Lecture notes: designing a two-helix grip on a greasy, charge-flecked groove

The target is the nucleoid-associated protein AMJ81_12255 from Planctomycetota; proteins of this class help organize bacterial DNA. The binder is a minibinder of 81 residues. Every structure and every outcome below is a computed prediction, not a measurement, so whether any of these designs really binds is unknown.

Target sequence: MFGDIGKLMQLAGRLKTELPRMRERLAATEFSAAAGGGAVTATVNGRMELVDVKIAPEVLADGDVEMLQDLTKAAVSAAQKKAADAAARALRELTGGMDIPGLEGLIT
Starting binder sequence: DDDDDDDWDDLIDFIIIPRILVAVVERLIRDSGKDPDETRELARAAIELLRRFARDMGPEGPPQARRLLRSFVRALRRLAR

Predicted complex (target, then binder):
Amino acid sequence: MFGDIGKLMQLAGRLKTELPRMRERLAATEFSAAAGGGAVTATVNGRMELVDVKIAPEVLADGDVEMLQDLTKAAVSAAQKKAADAAARALRELTGGMDIPGLEGLIT
Amino acid sequence: DDDDDDDWDDLIDFIIIPRILVAVVERLIRDSGKDPDETRELARAAIELLRRFARDMGPEGPPQARRLLRSFVRALRRLAR
């Protein structure tokens, strides 16, 4: 019972030490996702920075700019979700398995 | 000489760590709900930790994080009575 308070104090110290290291690892990691069956692929890093977009040439053949815009937003959003999920997993490991809702959104 | 880490340190110190600590404190209080003395002890310890963290943030902290921490301290004070 009193160990729970001690665990909280230790967690605060671990977070201060380990979160900068986690930030470094995430920033060096890339996450990719595609939309439209591979028509658009977006790549972000763990800081949510967009680092690449690839558009399949056949998407341009129809001249449908609105579809291309929608697929690009979907691919970027999906890549960002993968990065958020990875950050959430890393945080969960630091907190001893706790699920803390909304933490992946803190990257944005 | 790259000082961009100050923005990340601010995110960690003022947003991420407070959100994690609040969530952990809420879970500990919920898990101890059967023993009133344990609940009061946890609430008092949590208040001290959150107040110390808020002081260390100072005026540089994001207003939303400071308001959230004050709200949780208020709720915990009711439990600690």

The site poses a mixed chemical problem. Much of it is greasy: the target offers L8, L11, L15 and L19 from one helix, and L103, L106 and I107 from another, with M98, I100 and P101 in a nearby loop. Charge is scattered around this surface, with D4 negative and K16 and R23 positive. A binder must bury oily side chains against the leucines without stranding a charge among them, and must decide what to do with the charged residues.

The starting binder answers with two helices. In helix 1, I12, I16, I17, I20, V24 and L28 face the target, while D13 forms a salt bridge with the target's K16. In helix 2, L42, A45 and L49 cover the target's D4, I5, L8 and M9. This is the first template. Each mutant below is compared with the template of the moment, and a change is carried forward only when the text says so.

1. The first change is A45→V, in helix 2. Bearing this substitution, the binder is predicted to bind the target less strongly, so the template stays as it was. In the template, A45 rests against the target's I5. Valine is also nonpolar but larger, and the model gives no dependable placement for it. The contacts therefore do not explain the loss.

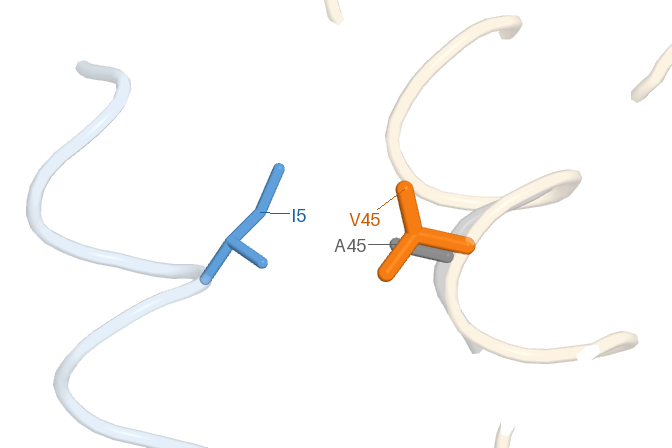
A45→V laid onto the earlier design's pose, with the old side chain gray, the new one orange and the target's I5 blue. Dashes in these pictures mark polar contacts in a single prediction; a bond that most other predictions lack is treated as absent in the text.

2. This mutant joins two changes, I17→L in helix 1 and L49→I in helix 2. It is predicted to underperform the template in binding the target, and neither change is kept. I17 lies against the target's L15 and K16, and L49 against its L8 and M9. Both swaps keep the oily character and alter only the shape, which may be what matters here. With no reliable view of the new contacts, the loss cannot be assigned to either change.

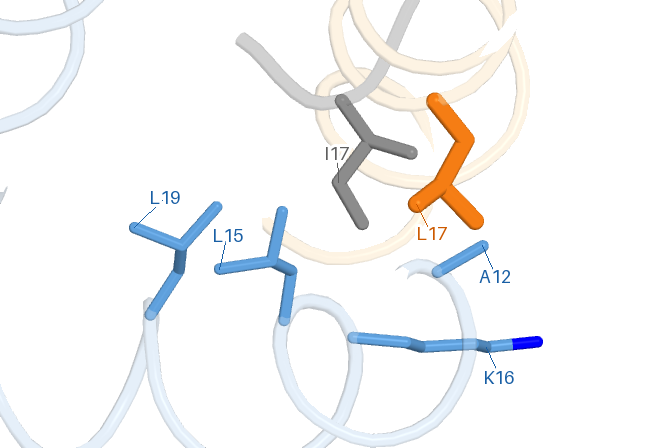
I17→L, with the target's A12, L15, K16 and L19 drawn.

3. Next comes R19→N, in helix 1. In this variant, recognition of the target is predicted to be poorer, and the template is retained. R19 reaches the target's L106 with the long carbon chain that carries its charge. Asparagine is short and uncharged, so it probably cannot cover the same ground, although its own contacts are not modelled with confidence.

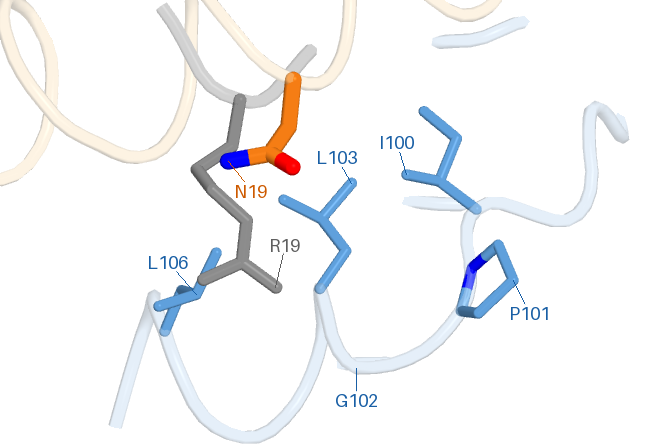
R19→N, with the target's I100, P101, G102, L103 and L106 drawn.

4. Change: A23→I, in helix 1. Predicted effect on the binder's hold on the target: looser. The template does not move. A23 is a small residue touching the target's I100. Isoleucine adds more oily surface, but also bulk, and the likely reading is that the space beside I100 does not easily admit it. The new side chain has no trustworthy modelled position, so this remains an inference.

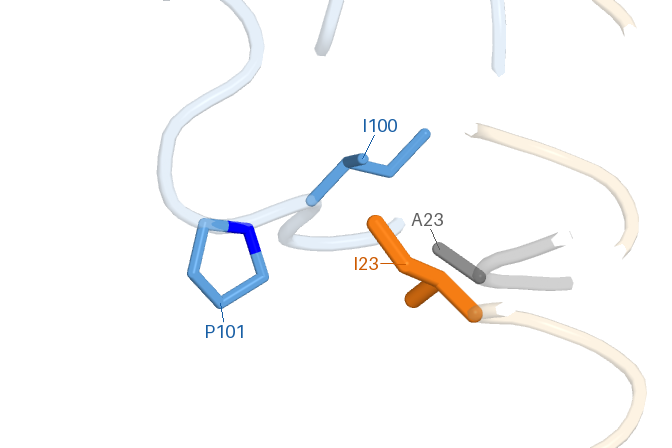
A23→I, with the target's I100 and P101 drawn.

5. Given L49→E, in helix 2, the model would expect binding that is diminished, and the change is dropped. L49 sits against the target's L8 and M9, both nonpolar. Glutamate brings a negative charge to a place where neither neighbor can pair with it, which plausibly accounts for the loss. The model does not settle on a clear arrangement for the new side chain.

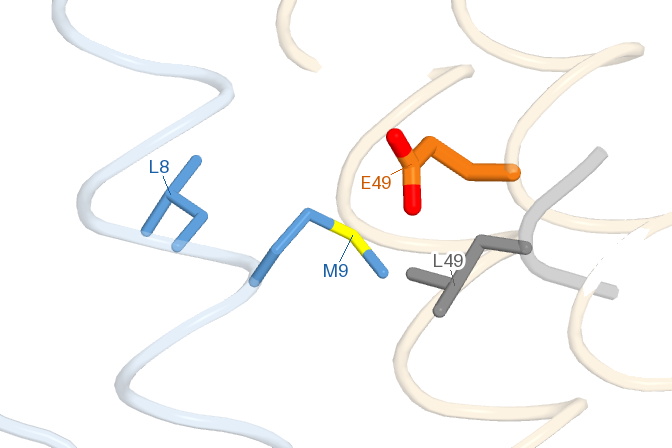
L49→E, with the target's L8 and M9 drawn.

6. The change D35→T falls in the loop between the helices. Bearing it, the binder is predicted to bind the target more strongly, and T35 enters the template. Neither D35 nor T35 has a steady contact with the target. Elsewhere, the neighboring K34 now forms a salt bridge with the target's D4, and I20 gains contact with its T95. One possible reason is that removing a negative charge beside K34 leaves that lysine freer to pair with D4.

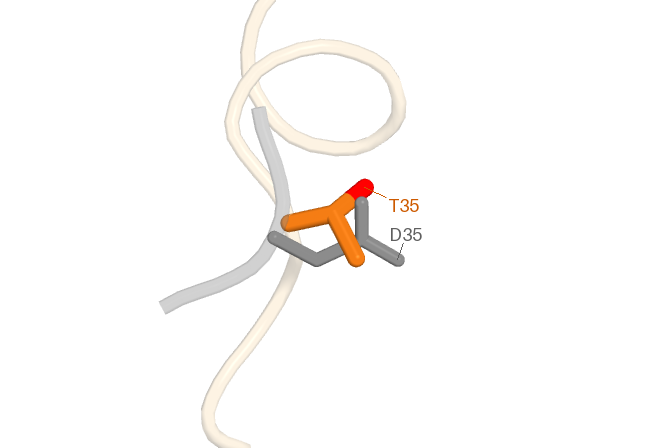
D35→T, where no target residue is close enough to be drawn.

7. Now K34→Y, in the same loop. This mutant is predicted to match the template in binding the target, so K34 stays. The lysine's salt bridge with the target's D4 gives way to a hydrogen bond from Y34 to that same residue, along with a new contact on M1. L42 loses its touch on D4. Tyrosine can offer both a polar group and an aromatic face, which may be enough to offset the lost charge pairing.

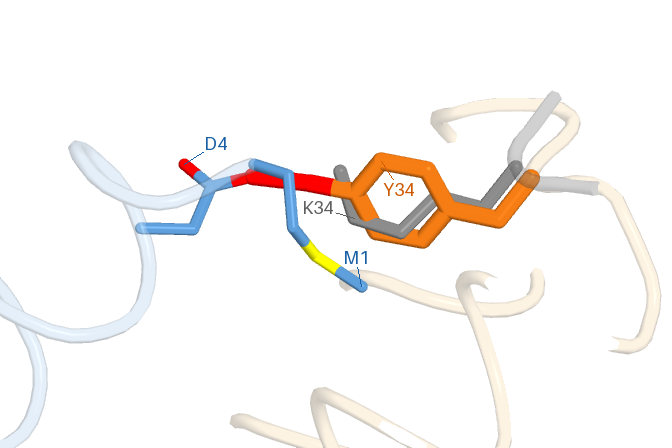
K34→Y, with the target's M1 and D4 drawn.

8. The next change is W8→R, near the start of helix 1. In this variant, recognition of the target is predicted to be better, and R8 joins T35 in the template. W8 lies on the target's R23 and I107, whereas R8 has no steady contact at all. Around it, L21 gains the target's L11 and L15 and R19 gains L106, but R19 gives up a hydrogen bond to the backbone of P101 and I20 loses T95 and I100. These mixed shifts do not explain the gain; they show only that the tryptophan's contacts are not essential to the prediction.

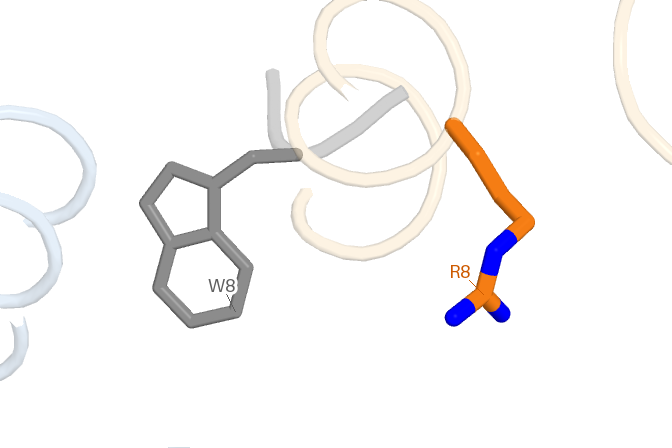
W8→R, with the old binder laid onto the new pose and no target residue close enough to be drawn.

9. Change: I20→F, in the middle of helix 1. Predicted effect on the binder's hold on the target: far looser, a large loss. The template keeps I20, which at this stage touches the target's L15. Phenylalanine is oily too, but it is larger, flat and rigid, and probably does not fit the space an isoleucine fills. No dependable contacts are modelled for it.

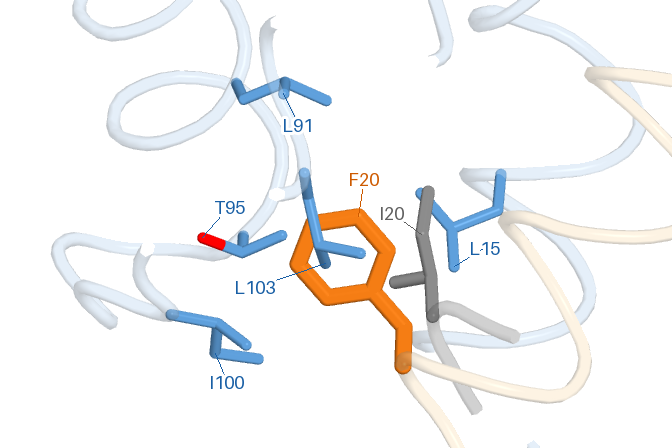
I20→F, with the target's L15, L91, T95, I100 and L103 drawn.

10. Given L28→M, toward the end of helix 1, the model would expect binding that is essentially unaltered, and the template stands. L28 touches the target's D4 and M98, while M28 keeps only D4. V24 picks up I100 as I16 lets go of I107. Leucine and methionine are similar in size and both nonpolar, which fits so small an effect.

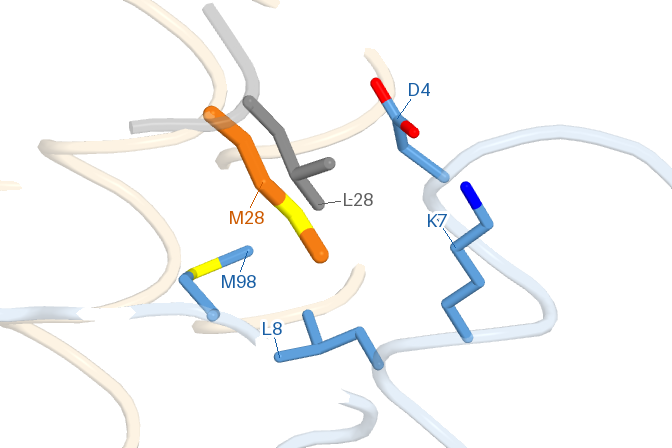
L28→M, with the target's D4, K7, L8 and M98 drawn.

11. The change here is D10→A, early in helix 1. Bearing it, the binder is predicted to bind the target with about the same strength, so D10 remains. Neither side chain has a steady contact with the target. I17 gains K16 and V24 gains I100, while I16 loses I107. A residue that does not touch the target would be expected to matter little, charged or not.

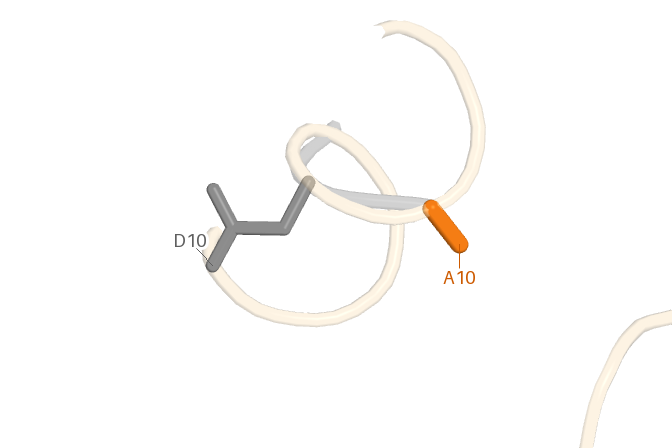
D10→A, with the old binder laid onto the new pose and no target residue close enough to be drawn.

12. This mutant combines D13→N and L28→M, both in helix 1. It is predicted to perform about as well as the template, and neither change is adopted. D13, which now forms a salt bridge with the target's R23, becomes an asparagine that only grazes K16. M28 keeps both of leucine's contacts, D4 and M98. The lost salt bridge has no visible cost in this pairing, perhaps because a charge pair at a watery edge often contributes little.

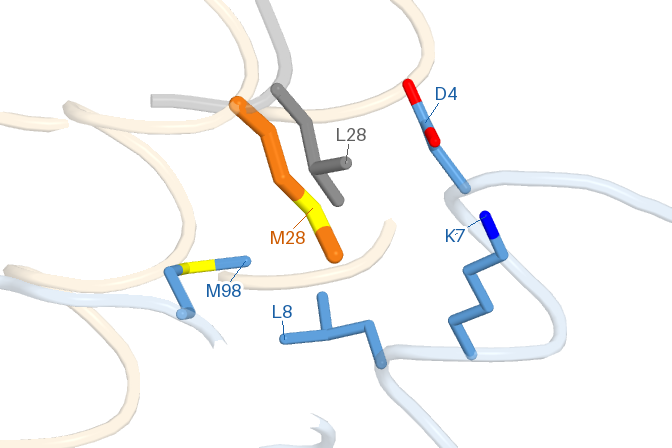
L28→M from this double mutant, with the target's D4, K7, L8 and M98 drawn.

13. D13→N appears again, now with P18→A, also in helix 1. In this variant, recognition of the target is predicted to be better, and both changes enter the template. N13 hydrogen-bonds to the target's R23 and rests on L19. Position 18 has no steady contact before or after. I20 regains T95 and I100, and R19 regains its hydrogen bond to the backbone of P101, though L21 loses L11 and A12. Alanine suits the middle of a helix better than proline, which may help, but no mutant separates the two changes.

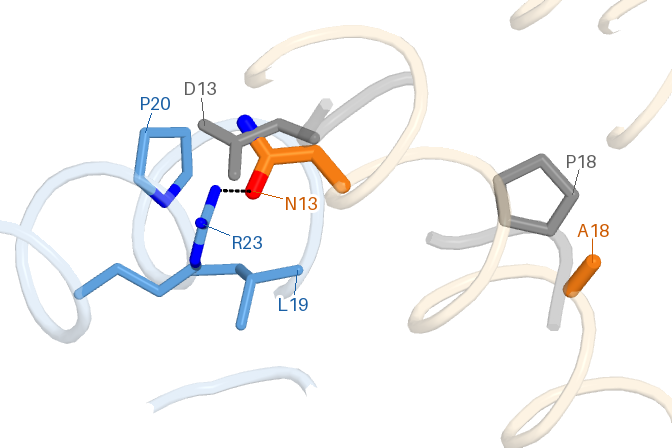
D13→N/P18→A, with the target's L19, P20 and R23 drawn.

14. Next is R19→K, in helix 1. This mutant is predicted to match the template in binding the target, and R19 is kept. The arginine hydrogen-bonds to the backbone of the target's P101 and lies along L103. Lysine loses that hydrogen bond but covers both L103 and L106. It is also long and positively charged, which may be why the exchange costs so little.

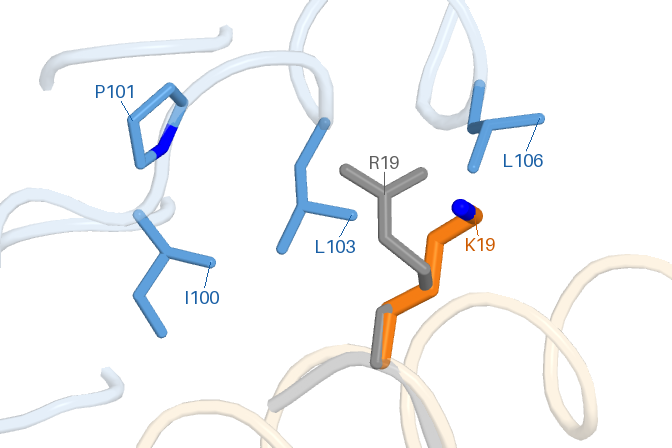
R19→K, with the target's I100, P101, L103 and L106 drawn.

15. A45→V returns in helix 2, this time on the improved template. Predicted effect on the binder's hold on the target: neither tighter nor looser. A45 stays. Valine keeps the alanine's contact with the target's I5 and adds L8, yet gains nothing overall. The same change counted against the starting binder, so its effect seems to depend on the surrounding design, for reasons the contacts do not reveal.

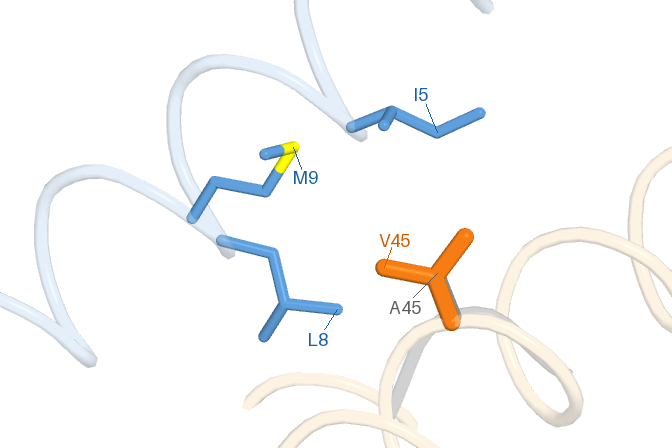
A45→V, with the target's I5, L8 and M9 drawn.

16. The last change is K34→M, in the loop. Given this substitution, the model would expect binding that is much the same, so K34 stays. Lysine both touches the target's D4 and forms a salt bridge with it; methionine keeps the touch and loses the charge pairing. That salt bridge therefore appears to add little to the predicted binding.

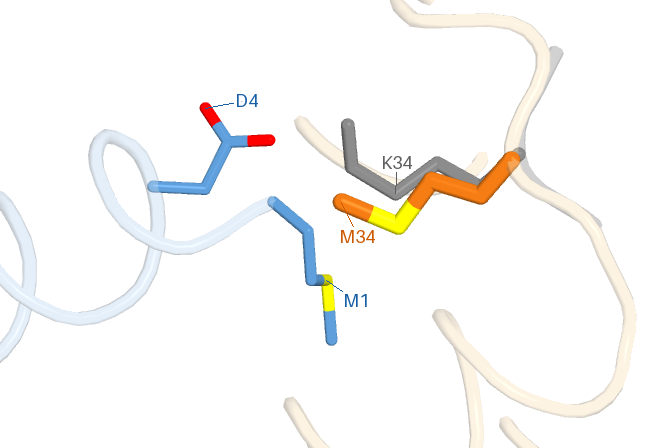
K34→M, with the target's M1 and D4 drawn.

The overall best design is the template from mutant 13, carrying W8→R, D13→N, P18→A and D35→T. It is predicted to bind far more strongly than the starting binder.

Final binder sequence: DDDDDDDRDDLINFIIIARILVAVVERLIRDSGKTPDETRELARAAIELLRRFARDMGPEGPPQARRLLRSFVRALRRLAR

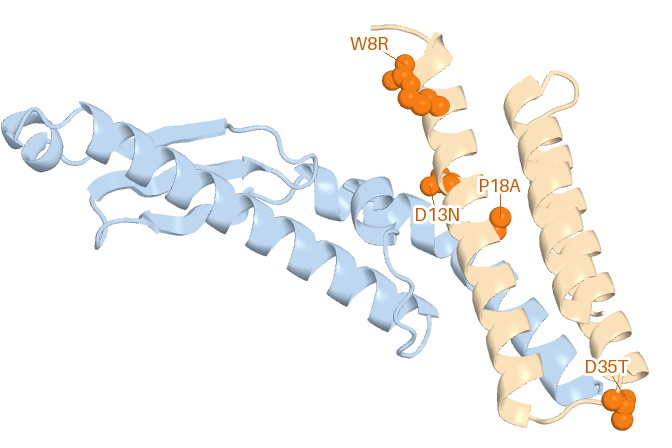
The whole final complex, with the target pale blue, the binder pale orange and the side chains that differ from the start shown as orange spheres.

What does this target want from a binder? The predictions favor an oily stripe along helix 1, with I12, I16, I17, I20, V24 and L28 set against the target's leucines, I100 and M98. Position 20 should stay isoleucine rather than take a bulky aromatic, the costliest change seen. Position 28 accepts leucine or methionine. Position 23 favors a small residue, since isoleucine is predicted to hurt.

Helix 2 completes the grip through L42, A45, L49 and F53. Position 49 needs a nonpolar side chain, and a negative charge there should be avoided. Leucine is the safe choice, because isoleucine was tried only alongside a change at position 17. Position 45 suits alanine; valine is tolerated in the later design but not in the first.

Around the rim, position 19 favors a long, positively charged side chain, arginine or lysine, over short asparagine. Position 34 is permissive: lysine, tyrosine and methionine all reach D4 with similar predicted strength. Position 13 can be asparagine facing R23, though its share of the gain made with P18→A is unknown. Finally, residues that do not touch the target still deserve attention: D35→T is predicted to help without any contact of its own, while D10→A changes almost nothing.